# Reading mutations at an antibody interface

The target is a sigma factor-like helix-turn-helix DNA-binding protein from Bacillota.

Target sequence, possibly a single domain: MDIIKSYKDLCKEIKIWKLRVETYEAEIRAIKKLAKLYGPGDVKGIDYTKPRVQESNQIGFEEALFRLHQLEEHISMHQSTIDEMEELKKEMEERIERLDGLDKKVVYMREIEGKPLREIADELGYSEIYIKKISARNPKEYT

Starting antibody Fv, numbered sequentially along each chain: VH: QITLKESGPTLVKPTQTLTLTCTVSGFFLEQFAMHWIRQPPGKALEWLGVIDINGDKYYNAAFMSRLTITKDNSKNQVVLTMNNMDPVDTATYYCARSRNTRYYFKYWGQGTLVTVSS VL: DIQMTQSPSSLSASVGDRVTITCKASQDIYDRLAWYQQKPGKAPKLLIYDADFRYTGVPDRFSGSGYGTDFTFTISSLQPEDIATYFCQQYDSNRLTFGQGTKLEIK

This is the structural model for those sequences.
Amino acid sequence: MDIIKSYKDLCKEIKIWKLRVETYEAEIRAIKKLAKLYGPGDVKGIDYTKPRVQESNQIGFEEALFRLHQLEEHISMHQSTIDEMEELKKEMEERIERLDGLDKKVVYMREIEGKPLREIADELGYSEIYIKKISARNPKEYT
Amino acid sequence: QITLKESGPTLVKPTQTLTLTCTVSGFFLEQFAMHWIRQPPGKALEWLGVIDINGDKYYNAAFMSRLTITKDNSKNQVVLTMNNMDPVDTATYYCARSRNTRYYFKYWGQGTLVTVSS
Amino acid sequence: DIQMTQSPSSLSASVGDRVTITCKASQDIYDRLAWYQQKPGKAPKLLIYDADFRYTGVPDRFSGSGYGTDFTFTISSLQPEDIATYFCQQYDSNRLTFGQGTKLEIK
Repeated sequence: MDIIKSYKDLCKEIKIWKLRVETYEAEIRAIKKLAKLYGPGDVKGIDYTKPRVQESNQIGFEEALFRLHQLEEHISMHQSTIDEMEELKKEMEERIERLDGLDKKVVYMREIEGKPLREIADELGYSEIYIKKISARNPKEYT
Repeated sequence: QITLKESGPTLVKPTQTLTLTCTVSGFFLEQFAMHWIRQPPGKALEWLGVIDINGDKYYNAAFMSRLTITKDNSKNQVVLTMNNMDPVDTATYYCARSRNTRYYFKYWGQGTLVTVSS
Repeated sequence: DIQMTQSPSSLSASVGDRVTITCKASQDIYDRLAWYQQKPGKAPKLLIYDADFRYTGVPDRFSGSGYGTDFTFTISSLQPEDIATYFCQQYDSNRLTFGQGTKLEIK
């Protein structure tokens, strides 16, 4: 896991971790569909006219159940990290919402919009030095 | 589901070394800071130390000379070792999980009472 | 180390009362303070973090306030299930400290 250095990095990490969960969920659905077709003792769905290695029906069913357990455990562990990152994201947003005046504008543009301080200074009509002072008195609070 | 569970001896003689293991499940141990905190009967909680996501360790100065915290991410275990136990060290010992930067505790183990007596 | 002085040490109140507990830090800890509820034989439960943020699932009657060195924890209308010991904790440094606790009883 990478060290999170900004609000934008946190949002990217949340998306990546959620995508991993979606991938695991898709694999679970595929395994469950296959296991439903070939459950213990059911062989009627097998096409005997095609050559294949038939090593999976007996051992493969138990292996499928084991794999489902592994995937559900992986999802649970990933969800724990996602939940913590979502909570951190909410805290950053709430801290910004509590700020007033120029401090709020500068911090919002810095964290949420991801703008460099020079651009913030230009847009707000202040010197870059002054915007740097405001940014420094509102340090980033993340992992 | 997130769980933390402390295990180890419940009775230790004075001068002996205490070793407690915190076994975790439901999260990647390498992504959180892990702490040991104790509570003598009827007294305030005392923070003992932390091992962070980088494996860096910080200890309470009062216990630093006799305290070691280690972890094994592959075993989902965090281990507390405390040398030269004394009857005043009788307490309930907790492991707890926090973020790596802000050390407040949403998840605690159930705690294990360690009695130090002859 | 940062000392946390919690007061009162014990408190008796009636159901429906407003209860206030204070915590003073020996130095500026900004908003880096948490409040916990602990019932006998149980691990602490987090109620408030960052001075005034209510943790998920914590009833609205629990609130915190303060910044710097002086912090207040409030139960707006005491309920019978709120009998417990309450602790503050600072995390401004990696060397955490807890208040001595306030034992809350119903009259």

Every structure and binding outcome here is a computed prediction, not a measurement.

## Round 1

The mutations are heavy-chain Q31→L + heavy-chain R102→S + light-chain D52→S. The glutamine rests against target M1 and W17 and hydrogen-bonds to T81. The arginine forms a salt bridge with target E141 but lies near the positive R95, and the aspartate pairs with target R98.

The modelled interface improves, and this variant becomes the parent sequence. Leucine keeps the M1 and W17 contacts, heavy-chain S102 just grazes target Y142, and light-chain S52 hydrogen-bonds to R98. Elsewhere, heavy-chain G26 gains a backbone hydrogen bond to target S80, while heavy-chain Q1 and R97 and light-chain Y49 lose hydrogen bonds. A better hydrophobic match and less repulsion may both contribute, but their effects cannot be separated.

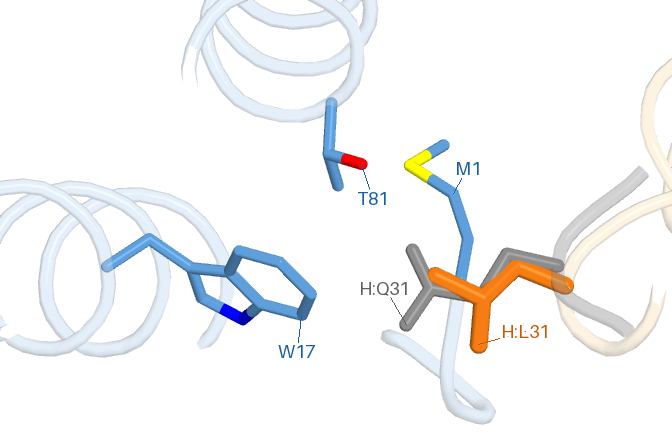
Heavy-chain Q31→L, with the old side chain gray, the new one orange, and target M1, W17 and T81 blue. In every panel, a dashed line is a polar contact in that particular model; the text counts only contacts that most of the models share.

## Round 2

Heavy-chain F28→N replaces a CDR-H1 ring that sits against target W17, M77 and H78.

Predicted affinity is far lower, so the parent sequence stays. The antibody can no longer be placed reliably on the target. A small polar amide is probably a poor substitute for phenylalanine on this largely hydrophobic patch.

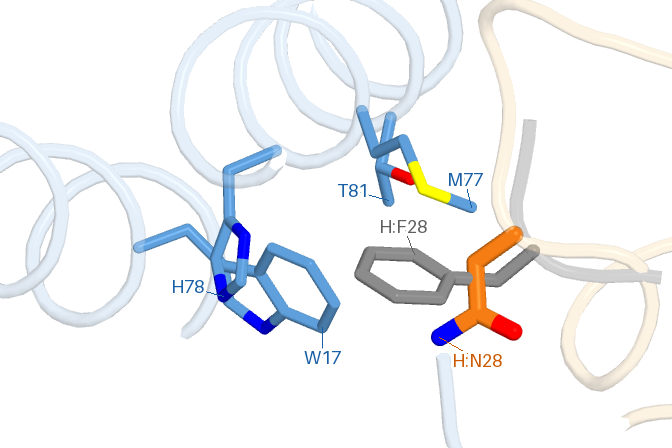
Heavy-chain F28→N beside target W17, M77, H78 and T81.

## Round 3

Heavy-chain R97→L + Y104→W + Y107→F alters CDR-H3. The arginine forms a salt bridge with target E84, which heavy-chain Y107 also brushes, and heavy-chain Y104 hydrogen-bonds to target E91.

The combination is predicted to destabilize the complex severely and is dropped. No dependable binding geometry emerges. Removing polar partners of the target's glutamates is a plausible cause, though the bulk of tryptophan could also matter.

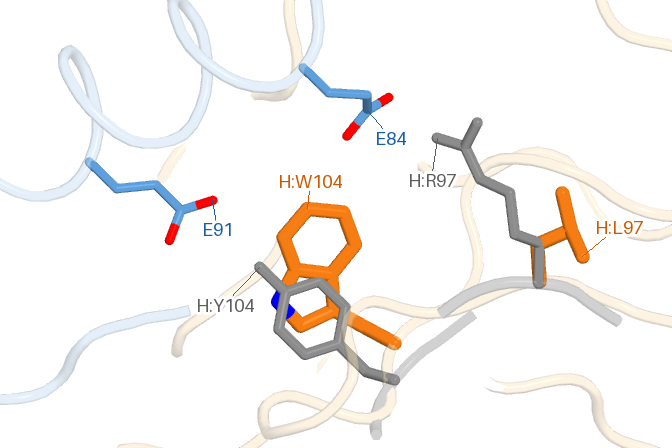
Heavy-chain Y104→W + R97→L with target E84 and E91.

## Round 4

Light-chain R32→V changes a CDR-L1 residue that has no consistent target contact in the parent sequence.

The mutation is expected to hurt greatly and is not kept. The model cannot settle on a bound arrangement, and the arginine's contacts do not explain why.

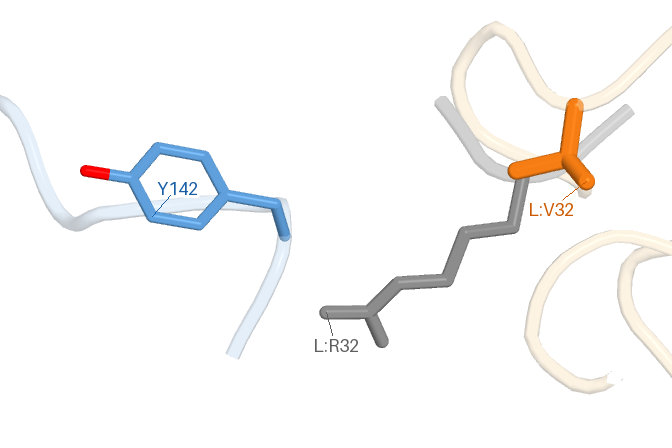
Light-chain R32→V shown with target Y142.

## Round 5

Heavy-chain Y104→R replaces the CDR-H3 tyrosine that hydrogen-bonds to target E91.

Predicted affinity is higher, and the variant becomes the parent sequence. Arginine forms a salt bridge with E91, and a positive charge likely suits this acidic stretch of helix better than a neutral hydroxyl. The gain comes even though heavy-chain K106 loses its bridge to target E84 and light-chain D31 now lies near the similarly charged target E141.

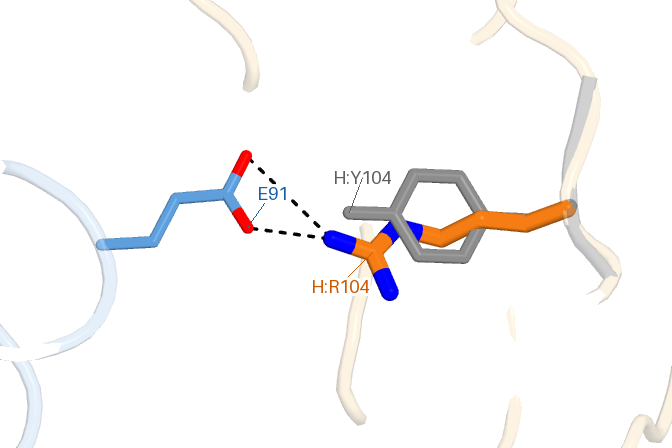
Heavy-chain Y104→R beside target E91.

## Round 6

This round combines heavy-chain L31→M + light-chain R32→N + light-chain Y55→K. The leucine contacts target M1 and W17, the arginine has no regular partner, and the CDR-L2 tyrosine lies against target E87 and hydrogen-bonds to it.

The modelled interface deteriorates, leaving the parent sequence in place. Methionine keeps leucine's contacts and adds target T81, asparagine stays unengaged, and lysine hardly reaches E87. Light-chain T56 gains a hydrogen bond to target K90. Losing the tyrosine's contacts may contribute, but the cost cannot be assigned to one mutation.

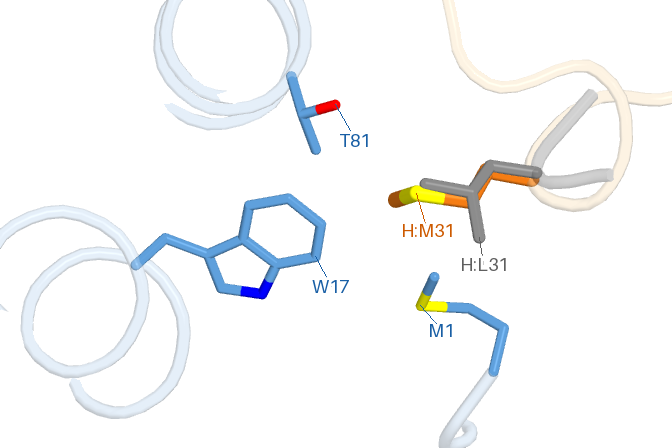
Heavy-chain L31→M with target M1, W17 and T81.

## Round 7

Heavy-chain R97→M changes a CDR-H3 arginine paired with target E84.

This is predicted to destabilize the complex, and the arginine is retained. Methionine finds no lasting contact. Heavy-chain K106 regains its bridge to E84 and heavy-chain I2 meets target S80, but these apparently do not make up for the lost charge pair.

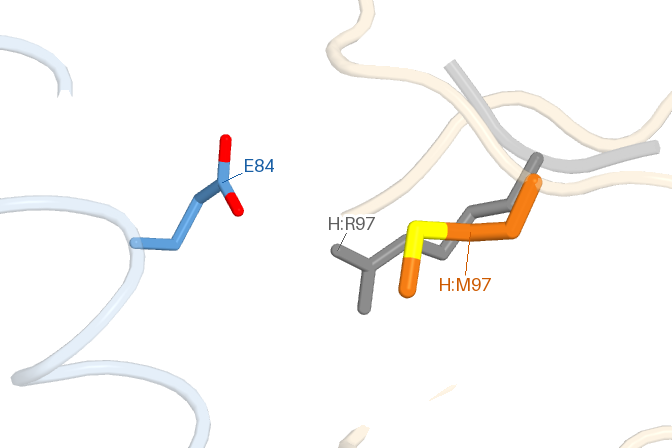
Heavy-chain R97→M beside target E84.

## Round 8

The mutations are heavy-chain F27→Y + heavy-chain T101→S + light-chain Y49→H. The phenylalanine skims target M77 and S80, the threonine contacts target T143, and the framework tyrosine rests on target E91.

Predicted affinity is essentially unchanged, and the parent sequence stays. Each replacement reproduces its predecessor's contacts, which probably explains the tolerance.

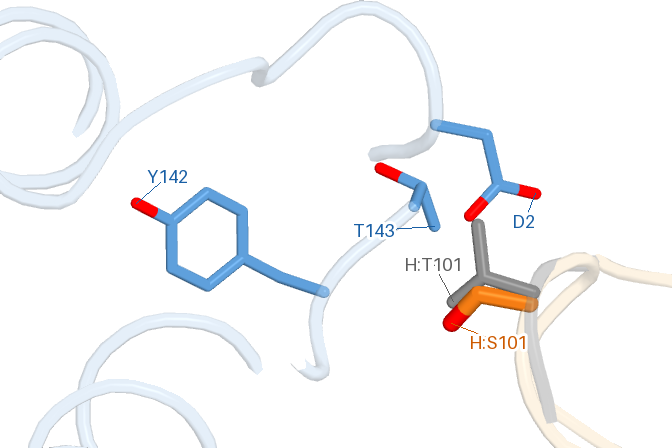
Heavy-chain T101→S with target D2, Y142 and T143.

## Round 9

In light-chain S52→T + F53→L + D92→Y, the original serine hydrogen-bonds to target R98 and the phenylalanine lies across target E94, R95 and R98. The CDR-L3 aspartate has no stable contact.

The modelled interface holds about level, so the set is not adopted. Threonine still hydrogen-bonds to R98 but loses the backbone bond, leucine reaches only E94 and R95, and tyrosine remains unengaged. Heavy-chain I53 now touches target D2, and light-chain D31 bridges to target R98 and leaves the vicinity of E141, while light-chain R32 approaches the positive target R95. Gains and losses may cancel.

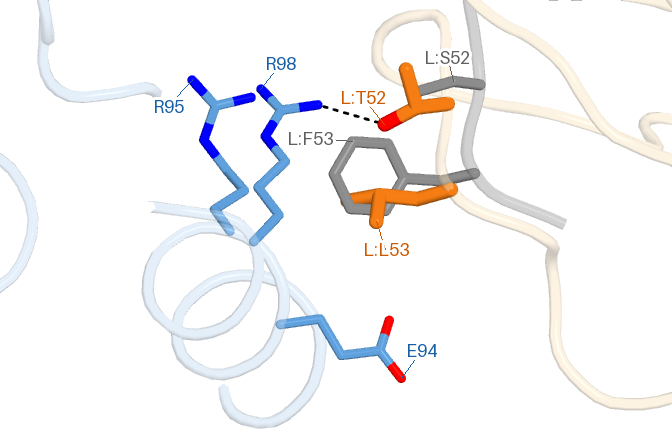
Light-chain F53→L + S52→T beside target E94, R95 and R98.

## Round 10

Heavy-chain R99→N replaces the CDR-H3 arginine that forms salt bridges with target E84, E87 and E91 and leans on L88.

Predicted affinity falls sharply, and the mutation is discarded. The model offers no trustworthy placement of the antibody. Asparagine likely lacks both the charge and the reach to engage glutamates on successive helical turns.

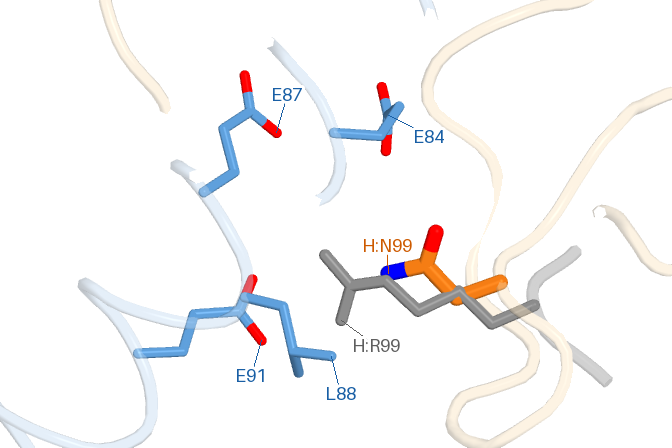
Heavy-chain R99→N with target E84, E87, L88 and E91.

## Round 11

Next is heavy-chain F28→E + F32→Y + R104→K. Heavy-chain F28 covers target W17, M77 and H78, heavy-chain F32 rests on target E84, and the arginine pairs with target E91.

Together they are expected to hurt badly, and none is kept. The bound arrangement is too uncertain to reveal new contacts. Putting a charge on the hydrophobic patch is a likely cause, in line with round 2, though the more conservative substitutions may contribute.

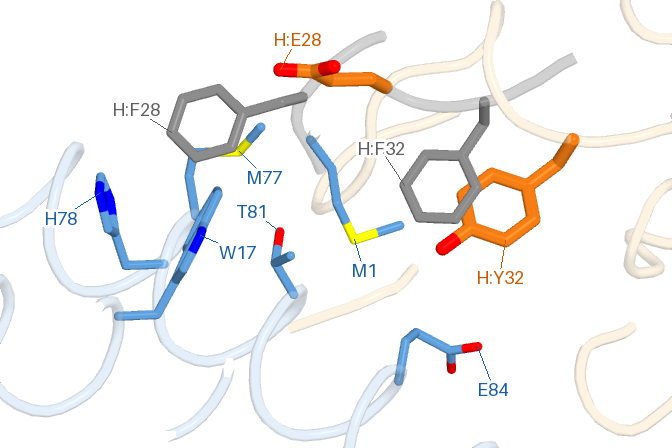
Heavy-chain F28→E + F32→Y with target residues including W17, M77, H78 and E84.

## Round 12

The mutations are light-chain D31→P + R32→I + Y55→N. The aspartate bridges to target R95 while lying near the negative E141, the arginine has no persistent contact, and the tyrosine touches and hydrogen-bonds to target E87.

Little changes in predicted affinity, and the parent sequence stands. Neither proline nor isoleucine engages the target, asparagine only brushes E87, and heavy-chain R104 comes near target R95. Relief of repulsion from E141 might offset the lost contacts. Why isoleucine is tolerated here when valine alone fares so poorly in round 4 remains unexplained.

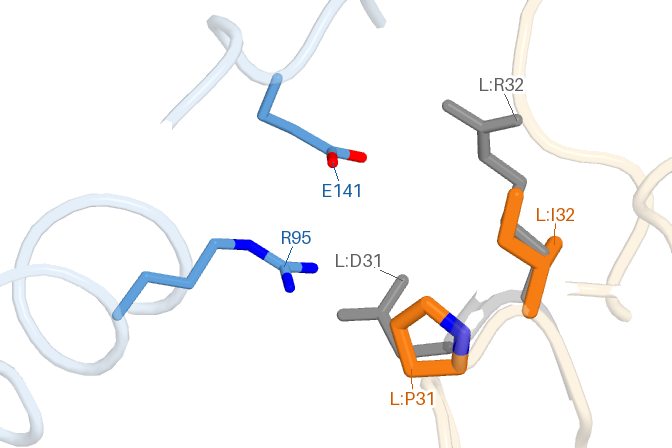
Light-chain D31→P + R32→I with target R95 and E141.

## Round 13

This round joins heavy-chain F28→N + heavy-chain Y107→V + light-chain Y49→F. The phenylalanine sits on target W17, M77 and H78, the heavy-chain tyrosine grazes target E84, and the light-chain tyrosine contacts target E91.

The modelled interface deteriorates greatly, and the set is rejected. Asparagine retains only a glancing contact with M77, and heavy-chain L31 loses W17. Valine makes no regular contact, light-chain F49 still meets E91, and heavy-chain K106 gains contacts with target E84 and E87. Given round 2, uncovering the hydrophobic patch probably accounts for much of the loss.

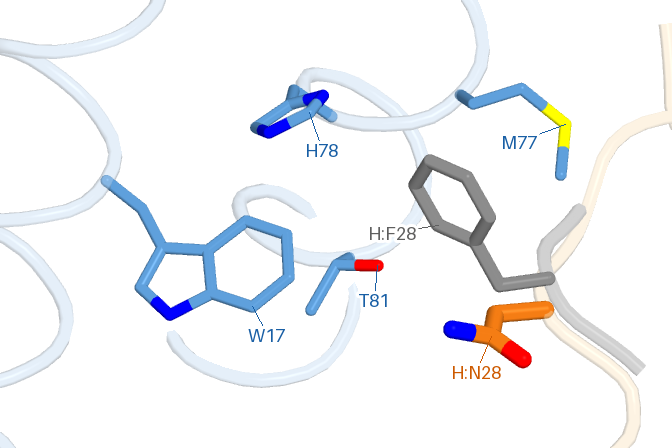
Heavy-chain F28→N shown with target W17, M77, H78 and T81.

## Round 14

Light-chain T56→Y changes a CDR-L2 residue in marginal contact with target K90.

It is expected neither to help nor to hurt, and is not carried forward. The tyrosine finds no consistent partner, suggesting that this position lies at the fringe of the interface.

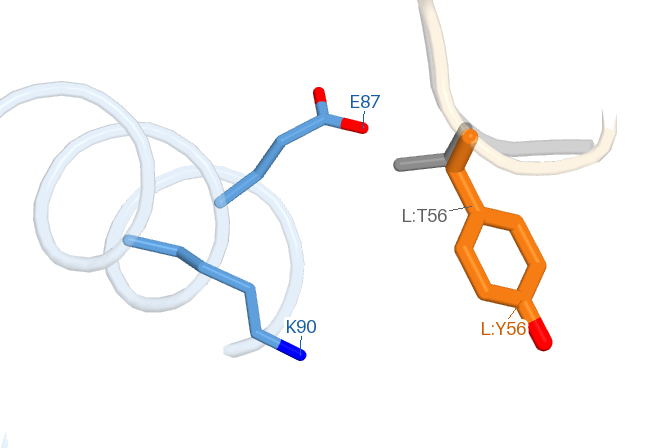
Light-chain T56→Y with target E87 and K90.

## Round 15

Heavy-chain F28→P replaces the ring lying against target W17, M77 and H78.

Predicted affinity is lower, so phenylalanine stays. Proline contacts only M77. That remaining nonpolar contact may explain why the loss is smaller than in the variants carrying asparagine or glutamate here, although proline also restricts the backbone.

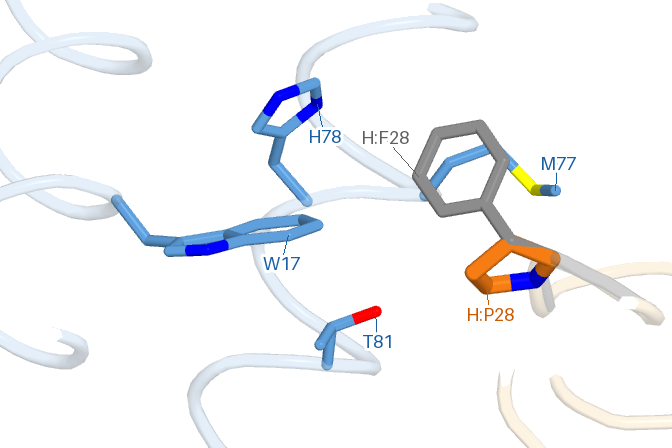
Heavy-chain F28→P beside target W17, M77, H78 and T81.

## Round 16

The mutations are heavy-chain Y58→H + S102→R + R104→Y. Neither the CDR-H2 tyrosine nor the serine holds a target contact, while the arginine pairs with target E91.

The set is predicted to destabilize the complex and is dropped. Histidine stays unengaged. Heavy-chain R102 touches target E141 and hydrogen-bonds to its backbone, but again sits near R95. Heavy-chain Y104 offers E91 only a hydrogen bond, and heavy-chain K106 recovers its bridge to target E84. Restoring these starting CDR-H3 residues plausibly worsens the charge match, consistent with rounds 1 and 5.

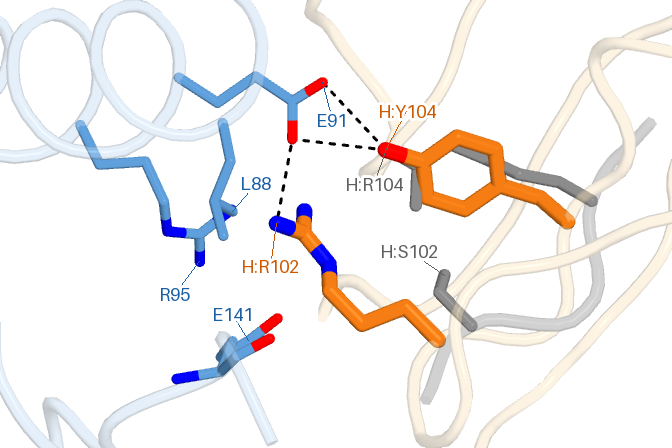
Heavy-chain S102→R + R104→Y with target L88, E91, R95 and E141.

## Round 17

In heavy-chain G26→W + R99→H + Y107→R, the original glycine makes a backbone hydrogen bond to target S80. The arginine bridges target E84, E87 and E91 and contacts L88, and the tyrosine skims E84.

Predicted affinity is much lower, and the parent sequence is retained. No reliable bound structure results. Histidine is shorter than arginine and mostly neutral, so it probably shares asparagine's shortcomings from round 10. Replacing glycine with tryptophan could also strain CDR-H1.

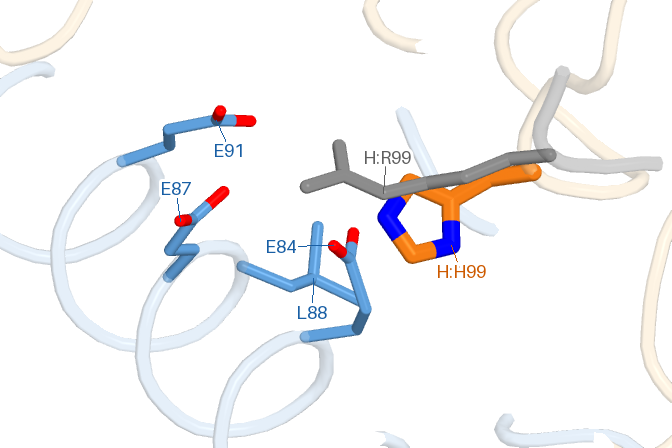
Heavy-chain R99→H beside target E84, E87, L88 and E91.

## The resulting design

The best design comes from round 5 and carries heavy-chain Q31→L + R102→S + Y104→R together with light-chain D52→S. Its modelled interface improves greatly on the start and is predicted with moderate confidence.

Final sequence: VH: QITLKESGPTLVKPTQTLTLTCTVSGFFLELFAMHWIRQPPGKALEWLGVIDINGDKYYNAAFMSRLTITKDNSKNQVVLTMNNMDPVDTATYYCARSRNTSYRFKYWGQGTLVTVSS VL: DIQMTQSPSSLSASVGDRVTITCKASQDIYDRLAWYQQKPGKAPKLLIYDASFRYTGVPDRFSGSGYGTDFTFTISSLQPEDIATYFCQQYDSNRLTFGQGTKLEIK

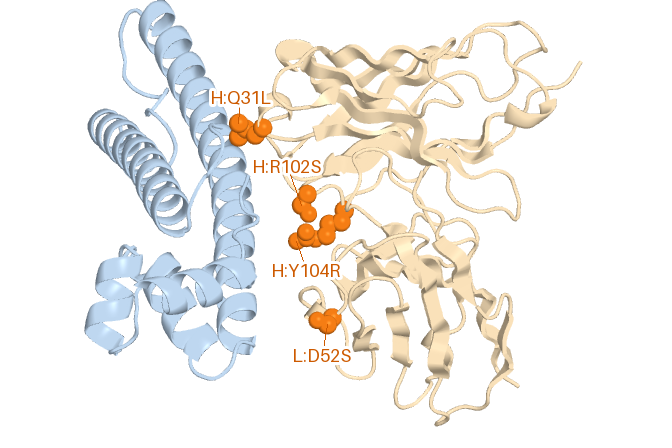
The whole final complex, with the target pale blue, the binder pale orange, and side chains that differ from the start as orange spheres.

## What this target wants from a binder

The predictions favor a large hydrophobic side chain on target W17, M77 and H78. Phenylalanine is the best residue tried at heavy-chain position 28, and heavy-chain L31 extends the nonpolar contact to target M1.

They also favor long, positive side chains facing target E84, E87 and E91. Single mutations support arginine at heavy-chain positions 97, 99 and 104, with the largest effect seen at 99. Farther along the helix, at target R95 and R98, the surface turns basic, and the best design meets it with acidic light-chain D31 and D50, hydrogen bonds from light-chain S52, and the ring of light-chain F53.

The predictions argue against small or polar residues at heavy-chain position 28, against neutralizing the arginines that face the glutamates, and, less certainly, against a positive charge at heavy-chain position 102 near target R95. Light-chain R32 calls for caution despite its lack of lasting contacts. Heavy-chain positions 27 and 101 and light-chain positions 49 and 56 appear more tolerant, although the changes tried there bring no predicted gain.